# Fitting a minibinder to N-alpha-acetyltransferase 40

A phenylalanine on a surface loop, with a tyrosine nearby, marks one end of this site on N-alpha-acetyltransferase 40 from Nosema bombycis. A helical, 76-residue minibinder covers it and extends its tail along the target's strands. All structures and binding effects here are computational estimates that await testing in the laboratory.

Target sequence: MIQIIKPNLNIKKWAIDLVVNNMKIYNKTPFLRYAKSKSINNPENIFLINYVDSSEFSYNAFATVRIINNILYIYEIHVESTARNKGIGSDLIKCIKNHYTNVNQIVLYVHKKNTRGIEFYKRNEFIINNEAKCDHKYHEMVFTMN

Starting binder: GMLTPRQAAEKSGLTLEQFVAALYRMIDRLAEEDGDPEEAARLRAILEGMDEEERRELKYEVSYLILQVLASQGAN

Here is the predicted structure of the unmutated complex.
Amino acid sequence: MIQIIKPNLNIKKWAIDLVVNNMKIYNKTPFLRYAKSKSINNPENIFLINYVDSSEFSYNAFATVRIINNILYIYEIHVESTARNKGIGSDLIKCIKNHYTNVNQIVLYVHKKNTRGIEFYKRNEFIINNEAKCDHKYHEMVFTMN
Amino acid sequence: GMLTPRQAAEKSGLTLEQFVAALYRMIDRLAEEDGDPEEAARLRAILEGMDEEERRELKYEVSYLILQVLASQGAN
């Protein structure tokens, strides 16, 4: 069950661990954990969590988003490896779409080597924006709201 | 749009000296408050071994990682 929360320290630590473990293949800097700790602790984040059940003791996925000038940016979206392929990431996307109906677009950046991530976003109706000015290692992907 | 690493470093508002100082403060906290002196020693040795250009490249990379989404795991 997905909720928008103010994360406590335990949730933030778990989220940082999950991000660091997922990002190691794309970035080898010894300061990756420092960078992601700063990103996840940013007070501008809107934080979404997927609880395993109604008890809210266990969680297995999260997303962070920020809204800037009527554009919603997905900064992080991660599912624990044991919980993948169960529709949880798509449920996070649907929750974002259904809750933030007044934004013009949802925008994200995905590493070109992350083919599974790119296909996941395409299934959720994101389209690669070939006109985007961004780092050549990444795709900008956009979902346009009605 | 997405920031380049140089743009991200500029948006941080830190000089190179300020950025390096922030890393040393984090390393000290890791050793003293977070209870991981072995990792702190490792990171300190890495940072101390960097010349100015390596530190500038590190600032670009770290600032970029702070400000940008780099990956997600698929859910289906």
């Amino acid at each position: 069950m997905i909720q928008i929360i103010k994360p406590n320290l335990n949730i933030k630590k778990w989220a940082i661990d999950l991000v660091v473990n997922n990002m190691k293949i794309y970035n080898k800097t010894p300061f990756l954990r420092y960078a992601k700790s700063k990103s996840i602790n940013n007070p501008e984040n809107i934080f979404l969590i997927n609880y395993v059940d109604s008890s809210e003791f266990s969680y297995n996925a999260f997303a962070t988003v920020r809204i800037i000038n009527n554009i919603l940016y997905i900064y992080e979206i991660h599912v624990e490896s044991t919980a993948r392929n169960k529709g949880i990431g798509s449920d996070l996307i649907k929750c974002i779409k259904n809750h933030y109906t007044n934004v013009n677009q949802i925008v994200l950046y995905v590493h070109k080597k992350n083919t599974r991530g790119i296909e996941f976003y395409k299934r959720n109706e994101f389209i690669i924006n070939n006109e985007a000015k961004c780092d050549h290692k990444y795709h900008e992907m956009v979902f346009t709201m009605n | 749009g997405m920031l380049t690493p140089r743009q991200a470093a500029e948006k941080s508002g830190l000089t190179l000296e300020q950025f390096v100082a922030a890393l040393y403060r984090m390393i000290d906290r890791l050793a003293e408050e977070d209870g991981d002196p072995e990792e702190a020693a490792r990171l300190r040795a890495i940072l101390e071994g960097m010349d100015e250009e390596e530190r500038r490249e590190l600032k670009y990379e770290v600032s970029y990682l702070i400000l940008q989404v780099l990956a997600s795991q698929g859910a289906n």

Each candidate edits the binder and is compared with the reference, the best design so far.

## 1. p.Met26Tyr + p.Ala71Gly

Met26, in the binder's second helix, lies against target Phe31 and Tyr34, while Ala71 in the tail only grazes the target. The candidate ranks higher and becomes the reference. Tyr26 keeps both partners, and Gly71 sits lightly by target Tyr75 and Val110. An aromatic ring may suit the aromatic patch, and glycine may relax the tail, but their contributions cannot be separated.

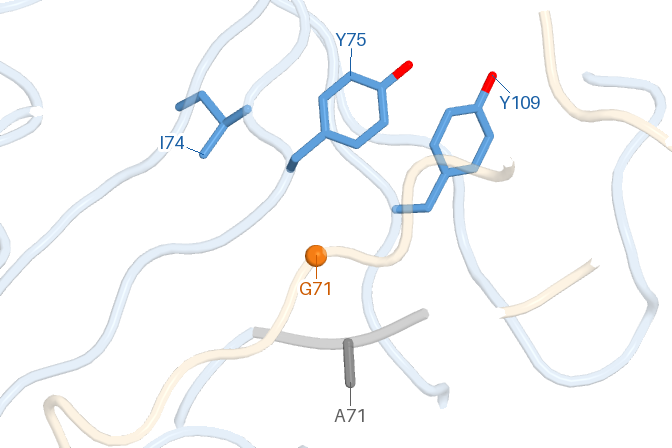
The p.Ala71Gly edit near target Ile74, Tyr75 and Tyr109, with the old binder overlaid on the new pose (old side chain gray, new orange, target blue). In every panel, a dashed line is a polar contact in that particular model; the text follows the consensus of the predictions, so the two can differ.

## 2. p.Leu58Met

Leu58, in the fourth helix, rests on target Phe31. The ranking is essentially unchanged, so the reference stays. Methionine meets the same ring, suggesting that either greasy side chain serves.

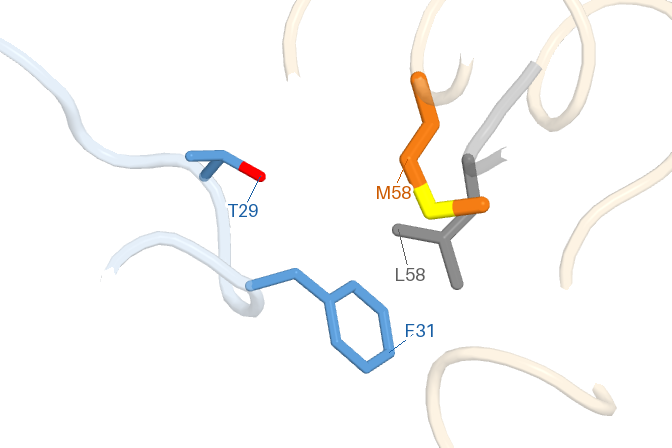
The p.Leu58Met edit beside target Thr29 and Phe31.

## 3. p.Tyr26Ala + p.Leu43Phe + p.Gln68Leu

Tyr26 covers target Phe31 and Tyr34, third-helix Leu43 meets target Pro30 and Phe31, and tail residue Gln68 brushes target Tyr75 and Tyr109. This candidate ranks far lower. Phe43 keeps its partners and Leu68 settles against target Tyr109, but Ala26 loses Phe31. Stripping a ring from the aromatic patch is a plausible cost, though the edit is not isolated.

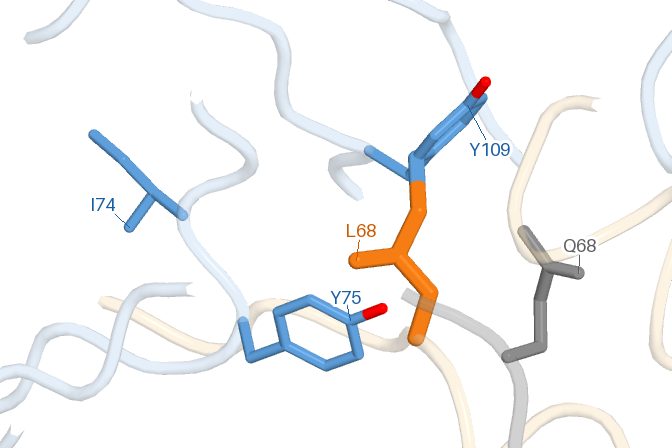
The p.Gln68Leu edit with target Ile74, Tyr75 and Tyr109.

## 4. p.Leu23Phe

Leu23, in the second helix, also contacts target Phe31 and Tyr34. Phenylalanine here ranks lower. Its partners are the same, so the contacts leave the drop unexplained; perhaps the rigid ring fits less comfortably.

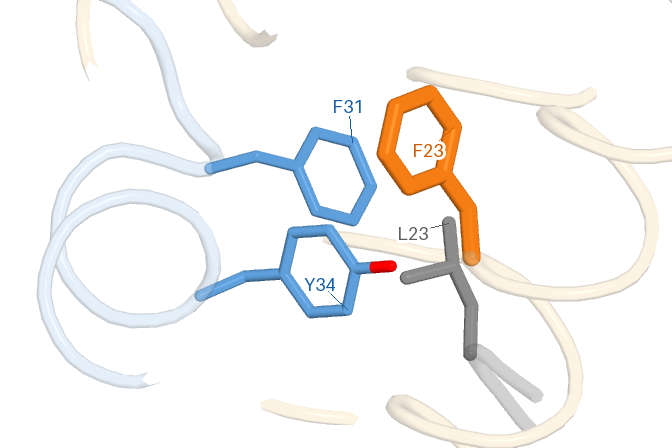
The p.Leu23Phe edit against target Phe31 and Tyr34.

## 5. p.Val62Ala + p.Ile66Thr + p.Ala75Ile

In the fourth helix, Val62 touches target Tyr34, and Ile66 touches target Ala35 and Lys38; tail residue Ala75 skims target Phe120 and its surroundings. Together the edits rank lower. Ile75 reaches target Ile77, Phe120 and Tyr121, but Ala62 loses Tyr34 and Thr66 shifts to target Ser39. Weaker helix packing may outweigh the tail's gains.

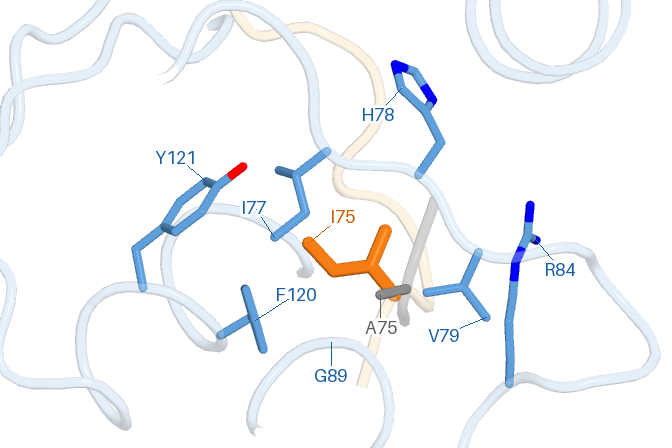
The p.Ala75Ile edit among target Ile77, Phe120, Tyr121 and neighbors.

## 6. p.Tyr26Arg + p.Leu70Ile + p.Gln73Leu

Tyr26 spans target Phe31 and Tyr34. In the tail, Leu70 leans on target Tyr138, and Gln73 lies loosely near target Ile77 and His78. The result ranks lower. Arg26 retains only Tyr34, and neither Ile70 nor Leu73 makes firm contact. Lost hydrophobic packing at either end of the site could be responsible.

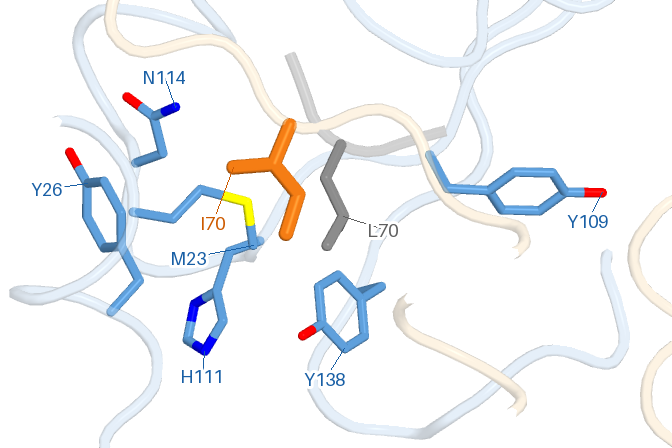
The p.Leu70Ile edit near target Met23, Tyr109 and Tyr138, with the old binder overlaid on the new pose.

## 7. p.Leu43Phe + p.Val69Lys + p.Ser72Thr

Leu43 touches target Pro30 and Phe31. In the tail, Val69 contacts target Tyr73, Tyr75 and Tyr109, and Ser72 pairs its backbone with that of target Ile77. The candidate ranks lower. Thr72 still bonds to Ile77 and Lys69 keeps the tyrosines, while Phe43 loses Pro30. That loss, or a charge among the rings, may be the cost.

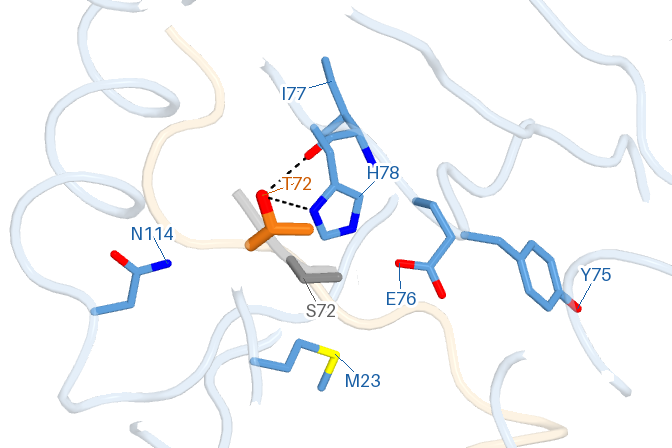
The p.Ser72Thr edit near target Ile77, His78 and Asn114.

## 8. p.Asn76Phe

The binder's last residue, Asn76, touches target Arg116 and makes a backbone hydrogen bond with target Asn85. The candidate ranks about level and is not kept. Phe76 preserves the bond and reaches target Ile77, Val79, Gly89 and Phe120, so added contacts need not improve a design.

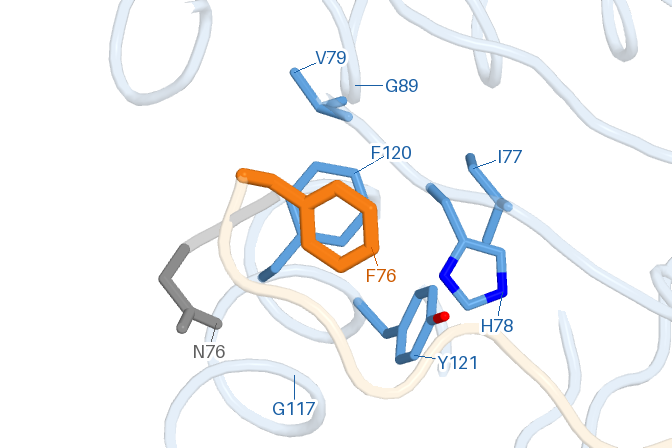
The p.Asn76Phe edit among target Ile77, Val79, Gly89 and Phe120.

## 9. p.Arg42His + p.Leu70Tyr + p.Gln73Leu

Third-helix Arg42 grazes target Pro30, Leu70 rests on target Tyr138, and Gln73 is only loosely engaged. The ranking hardly moves, and the reference stands. His42 has no stable partner, Tyr70 trades Tyr138 for target Asn22, Met23, Tyr26 and His78, and Leu73 also meets target Tyr26. The tail seems able to adopt comparably good arrangements.

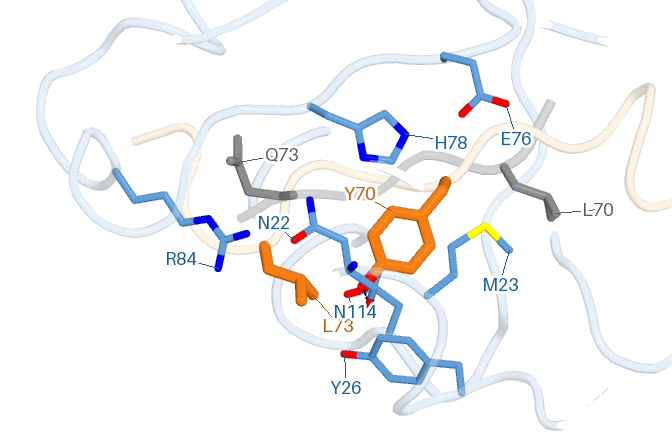
The p.Leu70Tyr + p.Gln73Leu edits near target Asn22, Met23, Tyr26 and His78, with the old binder overlaid on the new pose.

## 10. p.Val69Pro

Val69 sits just past the fourth helix, against target Tyr73, Tyr75 and Tyr109. Proline ranks higher, giving a new reference. It keeps Tyr75 and Tyr109, and binder Ser72 gains a hydrogen bond to the backbone of target Ile74. Proline packs well against aromatic rings and restricts the backbone, which may steer the tail toward the target's strands.

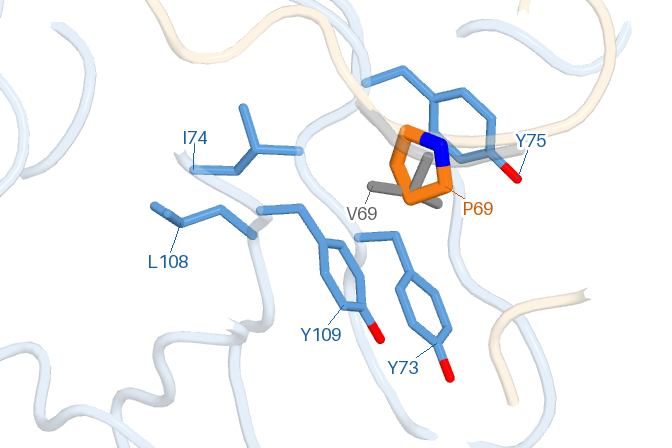
The p.Val69Pro edit beside target Tyr73, Tyr75 and Tyr109.

## 11. p.Tyr26Leu + p.Glu61Val + p.Leu70Phe

Tyr26 contacts target Phe31 and Tyr34, fourth-helix Glu61 brushes target Thr29, and Leu70 meets target Tyr138. The combination ranks far lower. All these partners remain, and Phe70 adds target Met23 and a backbone bond with target Tyr75. However, binder Gly71 loses its hydrogen bonds to target Tyr75, Ile77 and His78, bonding to Tyr109 instead. A displaced tail is a likely explanation.

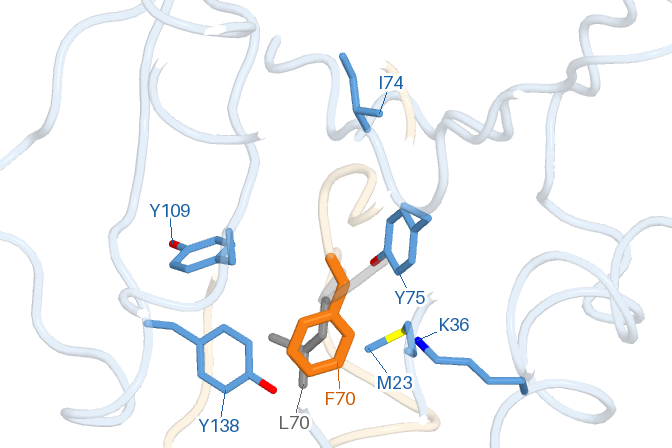
The p.Leu70Phe edit near target Met23, Tyr75 and Tyr138.

## 12. p.Arg42Gln + p.Leu43Gln + p.Ser72Asp

Arg42 skims target Pro30, Leu43 covers Pro30 and Phe31, and Ser72 nestles against target Leu108 and Tyr121 while bonding to the backbone of target Ile74. This candidate ranks lower, and its pose shifts. Neither glutamine holds Pro30, Asp72 makes only glancing contacts, and binder Gly71 loses its backbone pairing. Aspartate's charge probably suits serine's snug spot poorly, though a polar residue at 43 may also hurt.

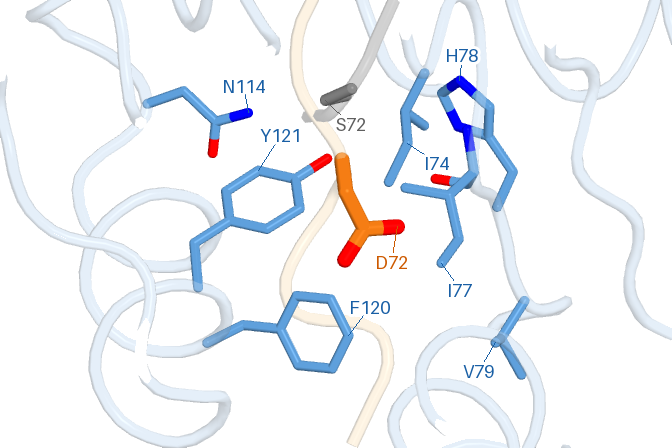
The p.Ser72Asp edit near target Ile74, His78, Asn114 and Tyr121.

## 13. p.Tyr64Phe + p.Gln68Asn + p.Gln73Ala

Fourth-helix Tyr64 has no stable partner and Gln68 grazes target Tyr75, whereas Gln73 now hydrogen-bonds to target Tyr109, His111 and Asn114. The candidate ranks higher and takes over as the reference. Phe64 lies against target Asp135 and Tyr138, Asn68 stays peripheral, and Ala73 touches only target Met23. The binder's Gly1 and Met2 gain backbone bonds to target Tyr73 and Tyr109. These gains may outweigh glutamine's lost bonds, but no single edit can be credited.

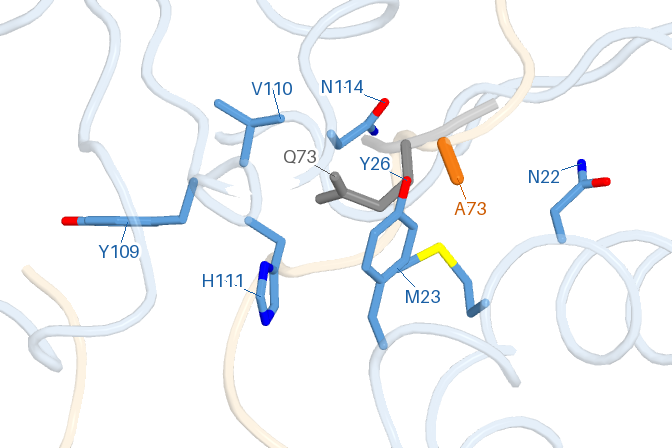
The p.Gln73Ala edit near target Met23, Tyr109, His111 and Asn114.

## 14. p.Tyr26Lys + p.Leu43Ile + p.Gly74Ala

Tyr26 now contacts only target Tyr34, Leu43 meets target Pro30 and Phe31, and the backbone of tail residue Gly74 bonds to target Val79 and Arg84. The edited design ranks lower. Lys26 keeps Tyr34, but Ile43 loses Pro30, Ala74 loses Arg84, and binder Ile27 leaves Phe31. Thinner coverage of the target's loop may contribute.

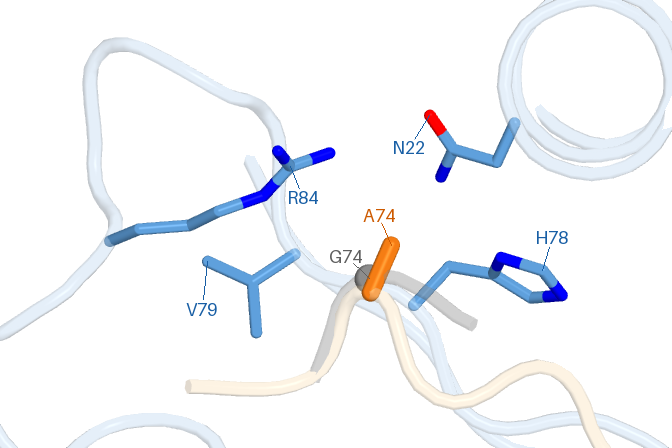
The p.Gly74Ala edit with target Asn22, His78, Val79 and Arg84.

## 15. p.Ile27Val

Ile27, in the second helix, touches target Phe31. Valine makes no real difference to the ranking, so isoleucine stays. The shorter side chain almost loses the ring, but binder Tyr26 and Leu47 pick it up, perhaps compensating.

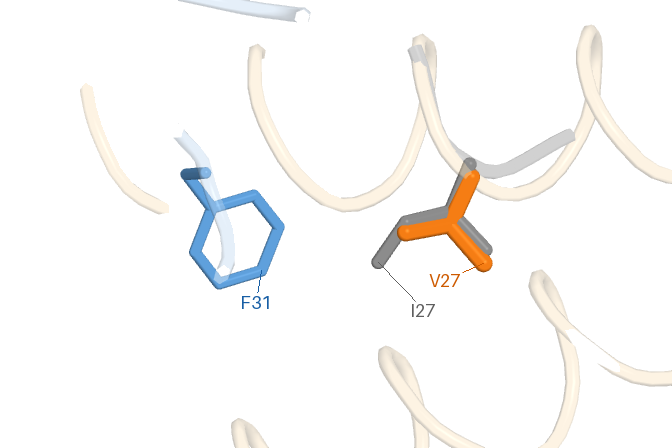
The p.Ile27Val edit beside target Phe31.

## 16. p.Met2Leu + p.Val62Leu + p.Leu70Val

Met2, in the opening loop, lies against target Tyr109, Cys134, Asp135 and Tyr138; Val62 meets target Tyr34, and Leu70 meets target Tyr138. The candidate ranks about the same and is set aside. Leu2 drops Asp135 and the backbone bond to Tyr109, Leu62 adds target Thr29 and Phe31, and Val70 keeps Tyr138. These hydrophobic swaps may be neutral individually or may offset one another.

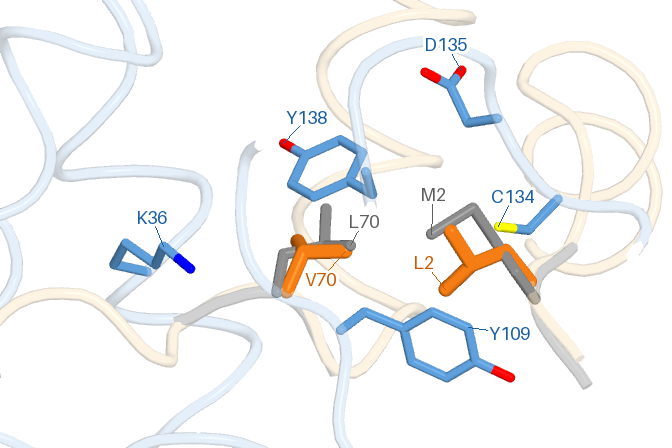
The p.Met2Leu + p.Leu70Val edits near target Tyr109, Cys134 and Tyr138.

## The final design and what the target wants

Candidate 13 is best overall and ranks far higher than the start, with a confidently predicted interface. It carries p.Met26Tyr + p.Tyr64Phe + p.Gln68Asn + p.Val69Pro + p.Ala71Gly + p.Gln73Ala.

Final binder: GMLTPRQAAEKSGLTLEQFVAALYRYIDRLAEEDGDPEEAARLRAILEGMDEEERRELKYEVSFLILNPLGSAGAN

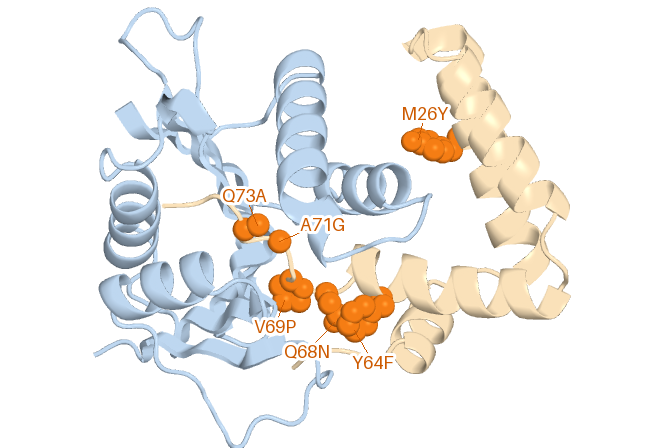
The final complex, with the target pale blue, the binder pale orange and side chains that differ from the start as orange spheres.

The predictions favor hydrophobic cover for target Pro30, Phe31 and Tyr34, supplied by binder Leu23, Tyr26, Ile27, Leu43, Ile46, Leu58 and Val62. Valine at 27 and methionine at 58 are tolerated, while phenylalanine at 23 is disfavored. Every candidate replacing binder Tyr26 or Leu43 ranks lower, though always with other edits present. Binder Leu65 and Ile66 extend the cover to target Ala35, and Met2, Phe64 and Leu70 provide nonpolar partners for target Tyr138.

In the tail, the predictions favor proline at 69 against the target's tyrosines, followed by small residues at 71 to 74, with Gly71 and Gly74 pairing backbone to backbone with the target's strands. Extra bulk at 76 brings no computed benefit. They argue, more tentatively, against charge at binder positions 26, 69 and 72, against shrinking Val62 and Ile66, and against edits that pull Gly71 from its backbone partners.